# A nanobody against an archaeal SpoVT-AbrB domain-containing protein

Target, a SpoVT-AbrB domain-containing protein from Archaea: MLKKCPMCGGGALVRKKVDETMFGVKLGRFPAWVCNRCGESFTDENTTQSIIDHAKQKGIWGLGKKVKVVKSGNSLVVRIPKEIADFMKLEKGQELFIQPEGKSKITVEI

Starting nanobody: ELQLVESGGGLVQAGGSLTVSCAASGFTFEGIAAGWSRQAPGKERELVAYISRGGRTNYEDTVKGRFTISRDNAKNTLYLQMNSLKPEDTAMYYCARKLEGLPSALYWGQGTQVTVSG

A model of the two together, with the target as the first chain:
């Protein structure tokens, strides 16, 4: 791996274990190179594959989906993919709290 | 389903130029940190160029001024333009990108060989 951090250009990369989490689900601790200045971290190919395998075993690999905004009357609709709905155990008629987060994110609370 | 496929490698004379490219399918390069690494025979893989999600670039000292990383969002492709090539630039070149939602994971391509003859 690099001797210098590619993100900040000035920090040294040191070997550490890092916690990996996807969609709020803990995947475990994995070895990585971590910048001692900016904190950015990087994994090698084998470690990346191990992380992916853990996400697949937890059933969360691929839950990130592209969806399209659809017009319904004067409002807009986003369809929740079945895989996300199943993972979150969403049901017909369930009330959710929806709010913007900045100008680029919408959060939906169960 | 997710793939990074490098291409554009080959044999080139010292002092020459070459552009390698990395096409992504199943995910995008727009707004994602990505980079190029290389591995010479008997050596460890080293990251030589990196572009942040905001577009800032960083280079390993030995390639700075000779190599340029860029991305074309319309073609969903990452590039490495290599100028003033030297025999020590001979390596397998791999593209990599961060995986969305994982703090440290880099997803790697299969590589393309660049050979620089003196």

All structures and binding effects here were computational predictions, and none was tested by experiment. Numbering runs sequentially along each chain, without an antibody scheme, and residues are the binder's unless assigned to the target.

In the starting model, CDR2 covered a target loop at Pro6 and Met7. CDR3 lay across the target's strands around Glu20, Met22 and Glu40 to Phe42, and reached its helix at Thr48, Ile51 and Ile52. Framework Arg45 formed a salt bridge with target Glu45, and Leu47 rested against target Leu2 and Pro6.

## CDR3 and the neighboring loops

Trial 1 introduced p.Ser104His, and its predicted effect on binding was favorable. Ser104, in CDR3, had hydrogen-bonded to target Glu20 and Thr43. Histidine gave up the link to target Thr43 but kept a backbone bond to target Glu20, reached target Val18, and bonded to target Ser41 and the target Asp19 backbone. The larger polar ring probably bridged the strands better. The mutation was carried forward.

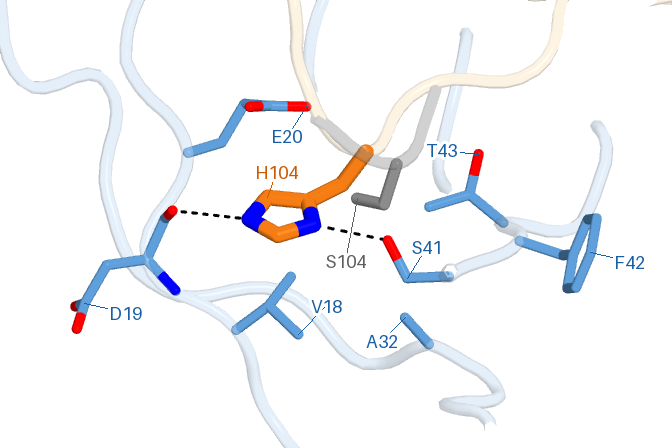
The p.Ser104His site, with the old side chain in gray, the new one in orange, and target residues including Val18, Asp19, Glu20 and Ser41 in blue. Dashes in these pictures mark polar contacts in a single prediction; the text goes by what most predictions agree on, which may be fewer bonds.

Trial 2 combined p.Ser52Asn, p.Gly101Phe and p.Leu106Thr: predicted affinity improved over the best design so far. In CDR2, Ser52 had by then no stable contact, whereas asparagine lay against target Met7 and bonded to its backbone. In CDR3, Phe101 covered target Met22 and Phe23, a hydrophobic patch that glycine had only grazed. Thr106 traded leucine's contact with target Phe42 for a hydrogen bond to the target Thr43 backbone. Elsewhere, Arg53 gained a salt bridge to target Glu40, and Leu99 left target Ile52 and Trp61. All three mutations were kept, though none could be credited alone.

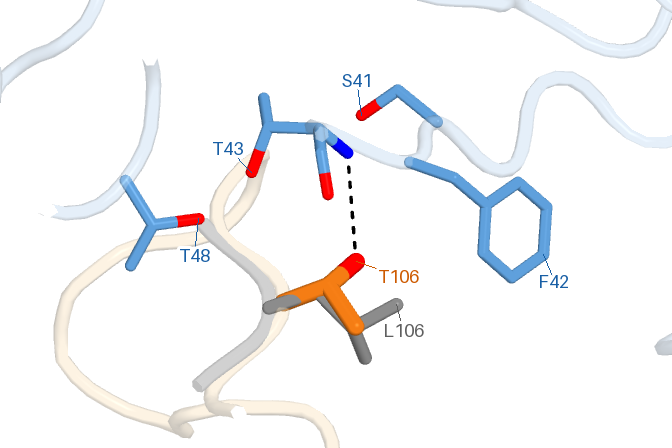
The p.Leu106Thr site beside target Phe42, Thr43 and Thr48.

Trial 3 tested p.Ala33Pro, p.Phe101Val, p.Pro103His and p.Thr106His. Compared with the best design so far, this binder showed a large loss of predicted affinity. Pro33, in CDR1, still touched target Met7, and Val101 still met target Met22 and Phe23. His103 bonded to target Glu20 and Thr21, while His106 exchanged threonine's side-chain bond for contact with target Phe42. These modest shifts did not explain so large a loss.

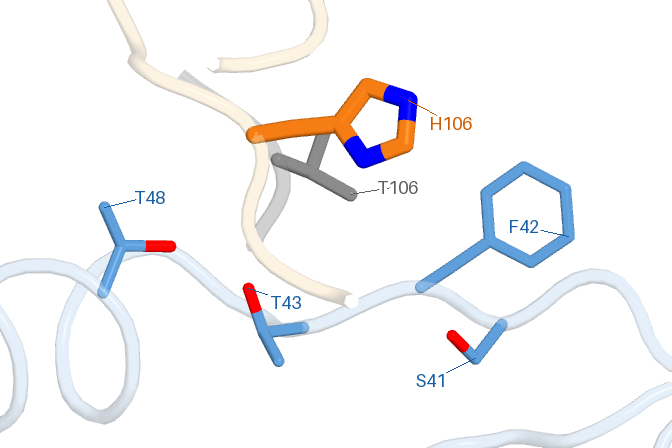
The p.Thr106His site with target Phe42, Thr43 and Thr48.

In trial 4, the variant with p.Ala33Gly, p.Arg53Glu, p.Leu102Gly and p.His104Thr was expected to bind far less tightly, and its placement on the target was unreliable. Leu102 had covered target Glu20, Met22 and Ile51, which glycine has no side chain to do. Glu53 put a negative charge where arginine had paired with target Glu40. Either change, or losing the His104 ring or Ala33 methyl, could have contributed.

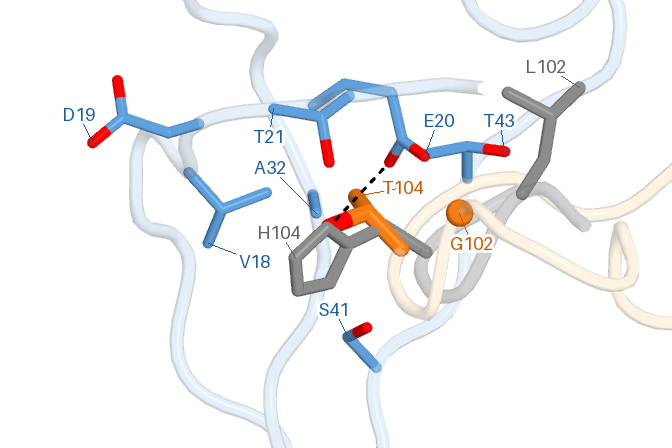
The p.His104Thr and p.Leu102Gly sites with target Val18, Glu20, Thr21 and Ser41.

## CDR1

Trial 5 made p.Phe29Leu, and its predicted effect on binding was essentially null. Neither side chain held a lasting contact with the target, which probably explained the indifference. Phe29 stayed.

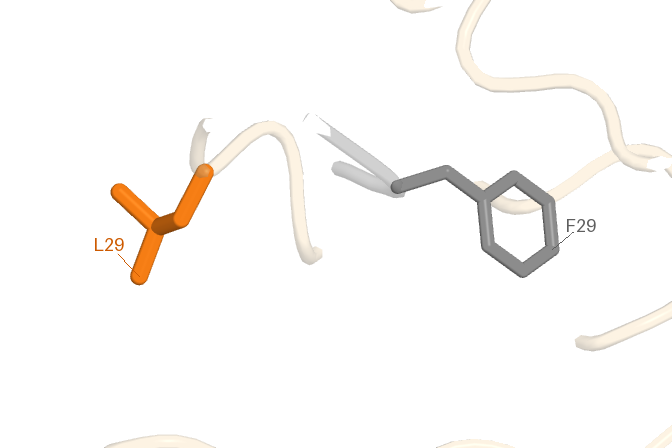
The p.Phe29Leu site, with the old binder laid onto the new pose and no target residue near enough to draw.

## CDR3 and CDR2 around target Glu40 and Met7

Trial 6 tested p.Lys98Tyr: predicted affinity declined steeply from the best design so far. Lys98, in CDR3, had formed a salt bridge with target Glu40 and a hydrogen bond to the target Ser41 backbone. The tyrosine variant yielded no trustworthy complex. A bulky, neutral ring was presumably a poor substitute for a flexible, positive side chain beside that carboxylate.

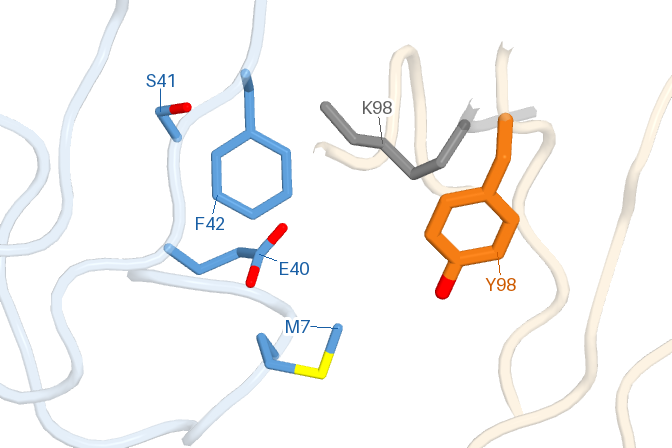
The p.Lys98Tyr site with target Met7, Glu40, Ser41 and Phe42.

In trial 7, the binder carrying p.Asn52Val, p.Lys98His and p.His104Lys showed a large loss of computed affinity against the best design so far. Its binding geometry was uncertain. Valine could not supply asparagine's side-chain bond to target Met7, and histidine, shorter than lysine and mostly neutral, seemed unlikely to maintain the bridge to target Glu40. The ring at 104 was also gone.

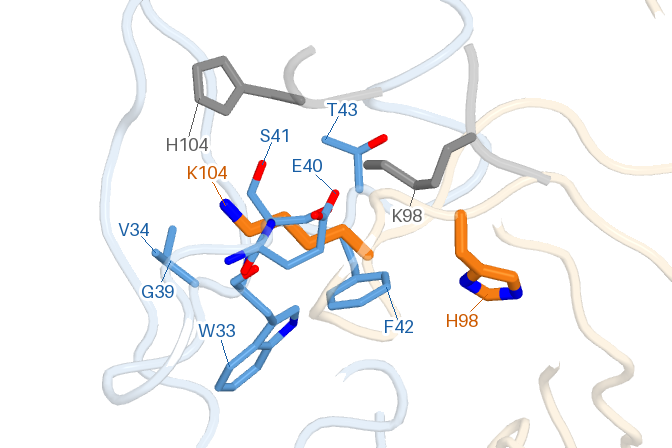
The p.His104Lys and p.Lys98His sites, with the variant laid onto the earlier design's pose, near target Glu40, Ser41 and Phe42.

The trial 8 variant, with p.Tyr50Leu, p.Asn52Gly, p.Phe101Leu and p.His104Tyr, was expected to bind much less tightly. It could not be positioned with confidence, so only the former contacts offered clues. The mutations removed aromatic rings that had faced target Pro6, Met7 and Phe42 from position 50, and target Met22 and Phe23 from position 101. They also replaced the hydrogen-bonding Asn52 and His104, leaving no single cause identifiable.

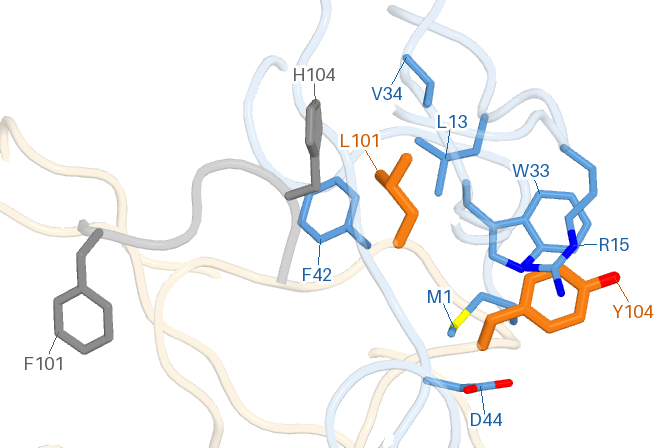
The p.His104Tyr and p.Phe101Leu sites, with the variant laid onto the earlier design's pose, near target Trp33, Val34 and Phe42.

Trial 9 brought p.Asn58Ser, p.Lys98Ser, p.Phe101Trp and p.Ala105Leu, and their predicted effect was strongly unfavorable. No dependable pose emerged. Asn58 had bonded to the backbone of target Pro6 and Met7, and the Ala105 backbone to target Glu20. Losing the Lys98 charge fitted trials 6 and 7, but the shorter residue at 58 or the added bulk at 101 and 105 might also have mattered.

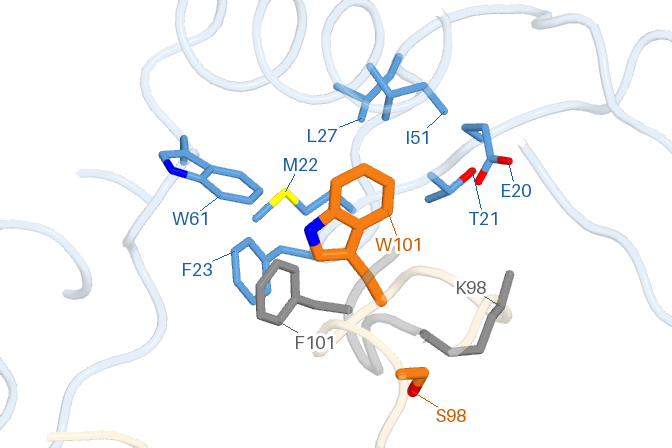
The p.Phe101Trp and p.Lys98Ser sites with target Met22, Phe23, Ile51 and Trp61.

Trial 10 tested p.Arg53Tyr: predicted affinity did not depart appreciably from the best design so far. This CDR2 position lost its salt bridge to target Glu40 and leaned on target Met7 instead. Either the bridge contributed little or the new packing compensated. Arg53 was retained.

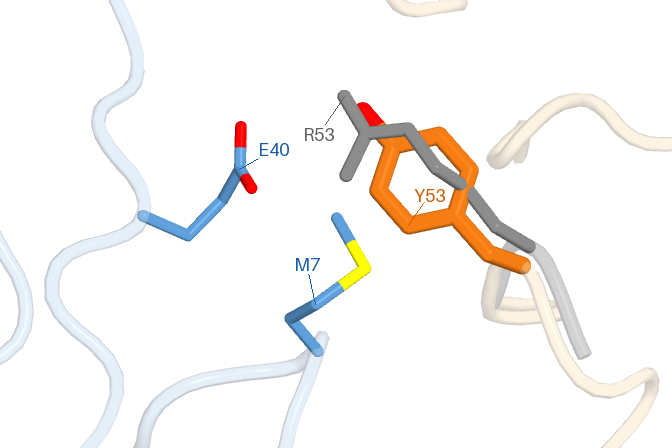
The p.Arg53Tyr site with target Met7 and Glu40.

In trial 11, the binder carrying p.Asn52Tyr, p.Arg53Met and p.His104Asn lost predicted affinity relative to the best design so far. Tyr52 still touched target Met7, but its hydrogen bond moved to the target Pro6 backbone. Met53 surrendered the salt bridge and gained nothing stable. Asn104 reproduced histidine's contacts, so the changes in CDR2 were a plausible, though unisolated, cause.

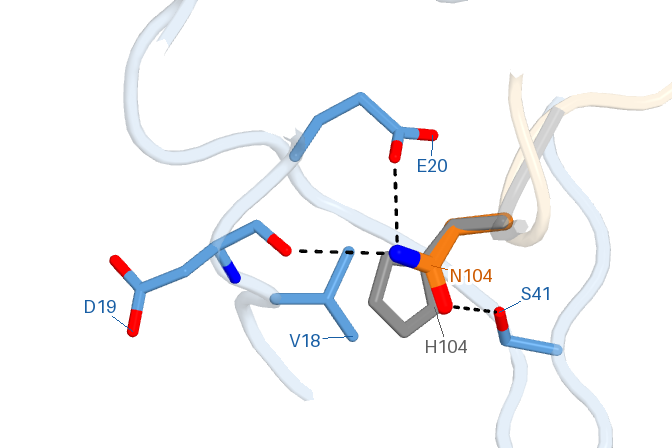
The p.His104Asn site with target Val18, Asp19, Glu20 and Ser41.

The trial 12 variant, with p.Asn52Ser, p.Pro103Arg, p.His104Ser and p.Thr106Leu, was expected to bind less tightly. Three of these restored starting residues. Ser52 lacked the bond to target Met7, Ser104 let go of target Val18 and Asp19, and Leu106 returned to target Phe42. Arg103 reached target Val18 and Leu99 recovered its earlier packing, but these gains apparently did not offset the losses.

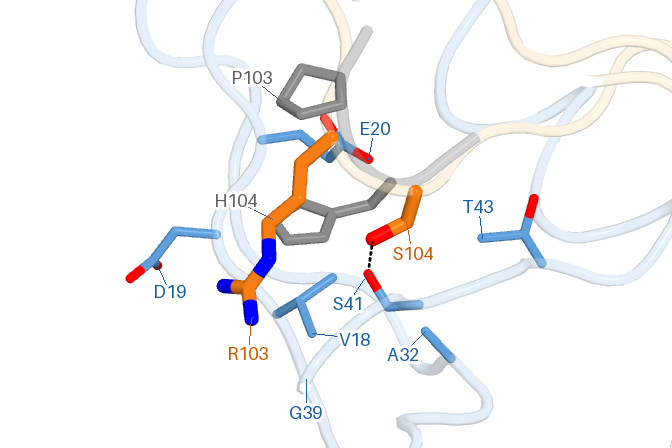
The p.His104Ser and p.Pro103Arg sites with target Val18, Asp19, Glu20 and Ser41.

## CDR2 and CDR1

Trial 13 made p.Arg56Lys, with a negligible predicted effect on binding. Arg56, in CDR2, had only brushed target Cys8, and lysine made no persistent contact, consistent with a peripheral position. Tyr50 also slipped off target Met7. The mutation was not adopted in this trial.

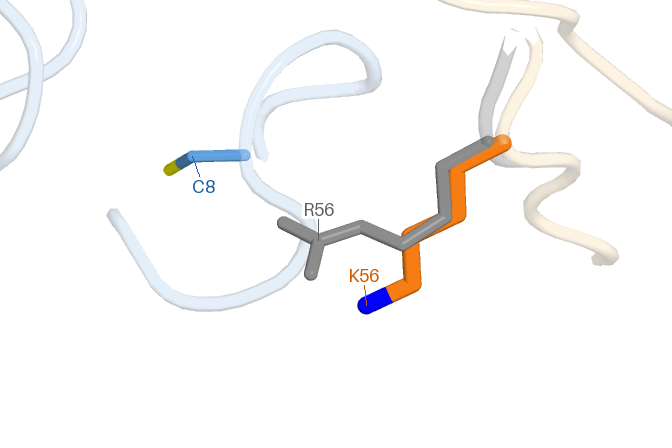
The p.Arg56Lys site near target Cys8.

Trial 14 combined p.Thr28Pro, p.Ile32Ser, p.Tyr50Phe and p.Arg56Lys: predicted affinity improved over the best design so far. Positions 28 and 32, in CDR1, held no stable target contact before or after, and Lys56 again had none. Phe50 met target Pro6, Met7 and Phe42 just as tyrosine had. The contacts therefore left the gain unexplained, although removing a hydroxyl near a nonpolar patch or reshaping CDR1 might have helped. All four mutations were carried forward.

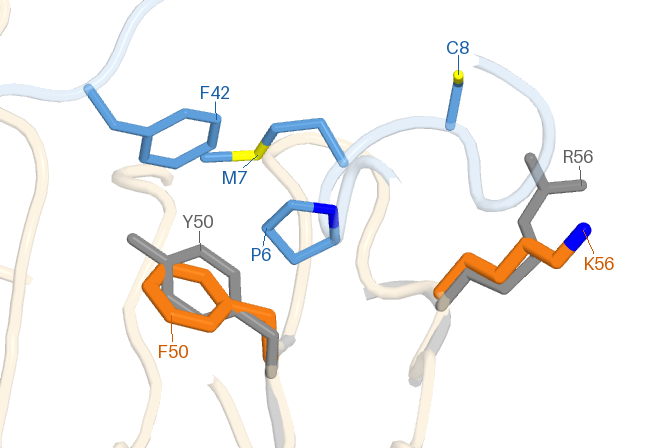
The p.Tyr50Phe and p.Arg56Lys sites with target Pro6, Met7, Cys8 and Phe42.

## CDR3 along the target's strands and helix

In trial 15, the binder carrying p.Pro103Arg, p.His104Ser and p.Thr106Leu showed lower computed affinity than the best design so far. Arg103 engaged target Val18 and Glu20, where proline had made only glancing contact. Ser104 again lost target Val18 and Asp19, and Leu106 swapped the side-chain bond to target Thr43 for packing against target Phe42. With Asn52 intact this time, the CDR3 mutations sufficed for a decline.

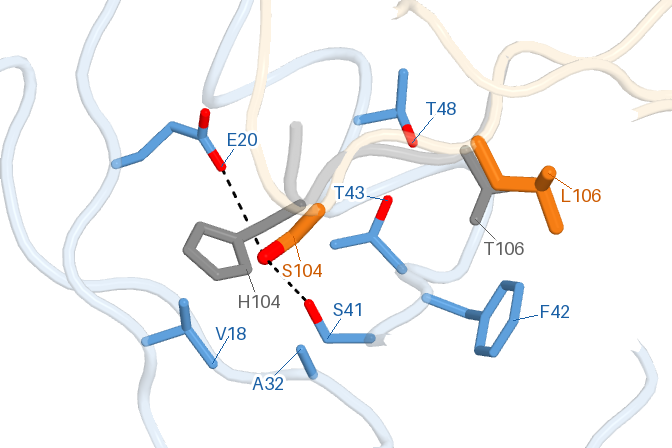
The p.His104Ser and p.Thr106Leu sites with target Glu20, Ser41, Phe42 and Thr43.

The trial 16 variant, with p.Phe27Tyr, p.Leu102Met and p.Thr106Val, was expected to bind about as well as the best design so far. Tyr27, in CDR1, lost contact with target Gly64. Met102 kept leucine's hydrophobic partners, target Met22, Ile51 and Trp61. Val106 touched target Phe42 and preserved the backbone bonds to target Thr43 and Thr48, suggesting that threonine's hydroxyl was dispensable here. None of these mutations was kept.

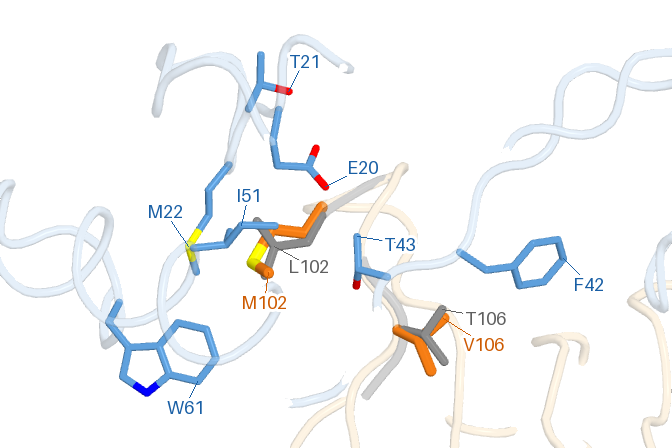
The p.Leu102Met and p.Thr106Val sites with target Met22, Phe42, Thr43, Ile51 and Trp61.

## The whole interface

The best design overall came from trial 14 and was predicted to bind far better than the start. It carried p.Thr28Pro, p.Ile32Ser, p.Tyr50Phe, p.Ser52Asn, p.Arg56Lys, p.Gly101Phe, p.Ser104His and p.Leu106Thr, and its interface was modelled with confidence.

Final sequence: ELQLVESGGGLVQAGGSLTVSCAASGFPFEGSAAGWSRQAPGKERELVAFINRGGKTNYEDTVKGRFTISRDNAKNTLYLQMNSLKPEDTAMYYCARKLEFLPHATYWGQGTQVTVSG

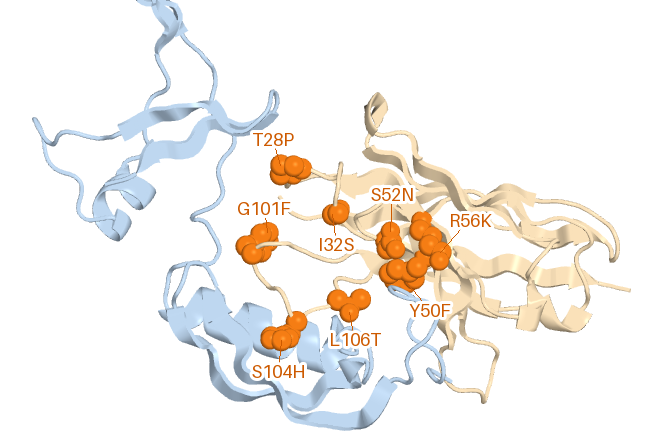
The final complex, with the target in pale blue, the binder in pale orange, and side chains that differ from the start as orange spheres.

The predictions most clearly favored a positive, flexible Lys98 beside target Glu40 and a hydrogen-bonding His104 between target Asp19 and Ser41, each supported by a single-mutation trial. On weaker evidence from combined mutations, they favored phenylalanine at 101 and leucine or methionine at 102 over the target Met22 patch. They likewise favored an aromatic ring at 50, with asparagines at 52 and 58, around target Pro6 and Met7. Position 106 bonded to target Thr43 and Thr48 through its backbone and accommodated threonine or valine.

Positions 29, 53 and 56 tolerated the single substitutions tried. The predictions argued most strongly against replacing Lys98, and every combination that removed His104 or Phe101 also fared worse.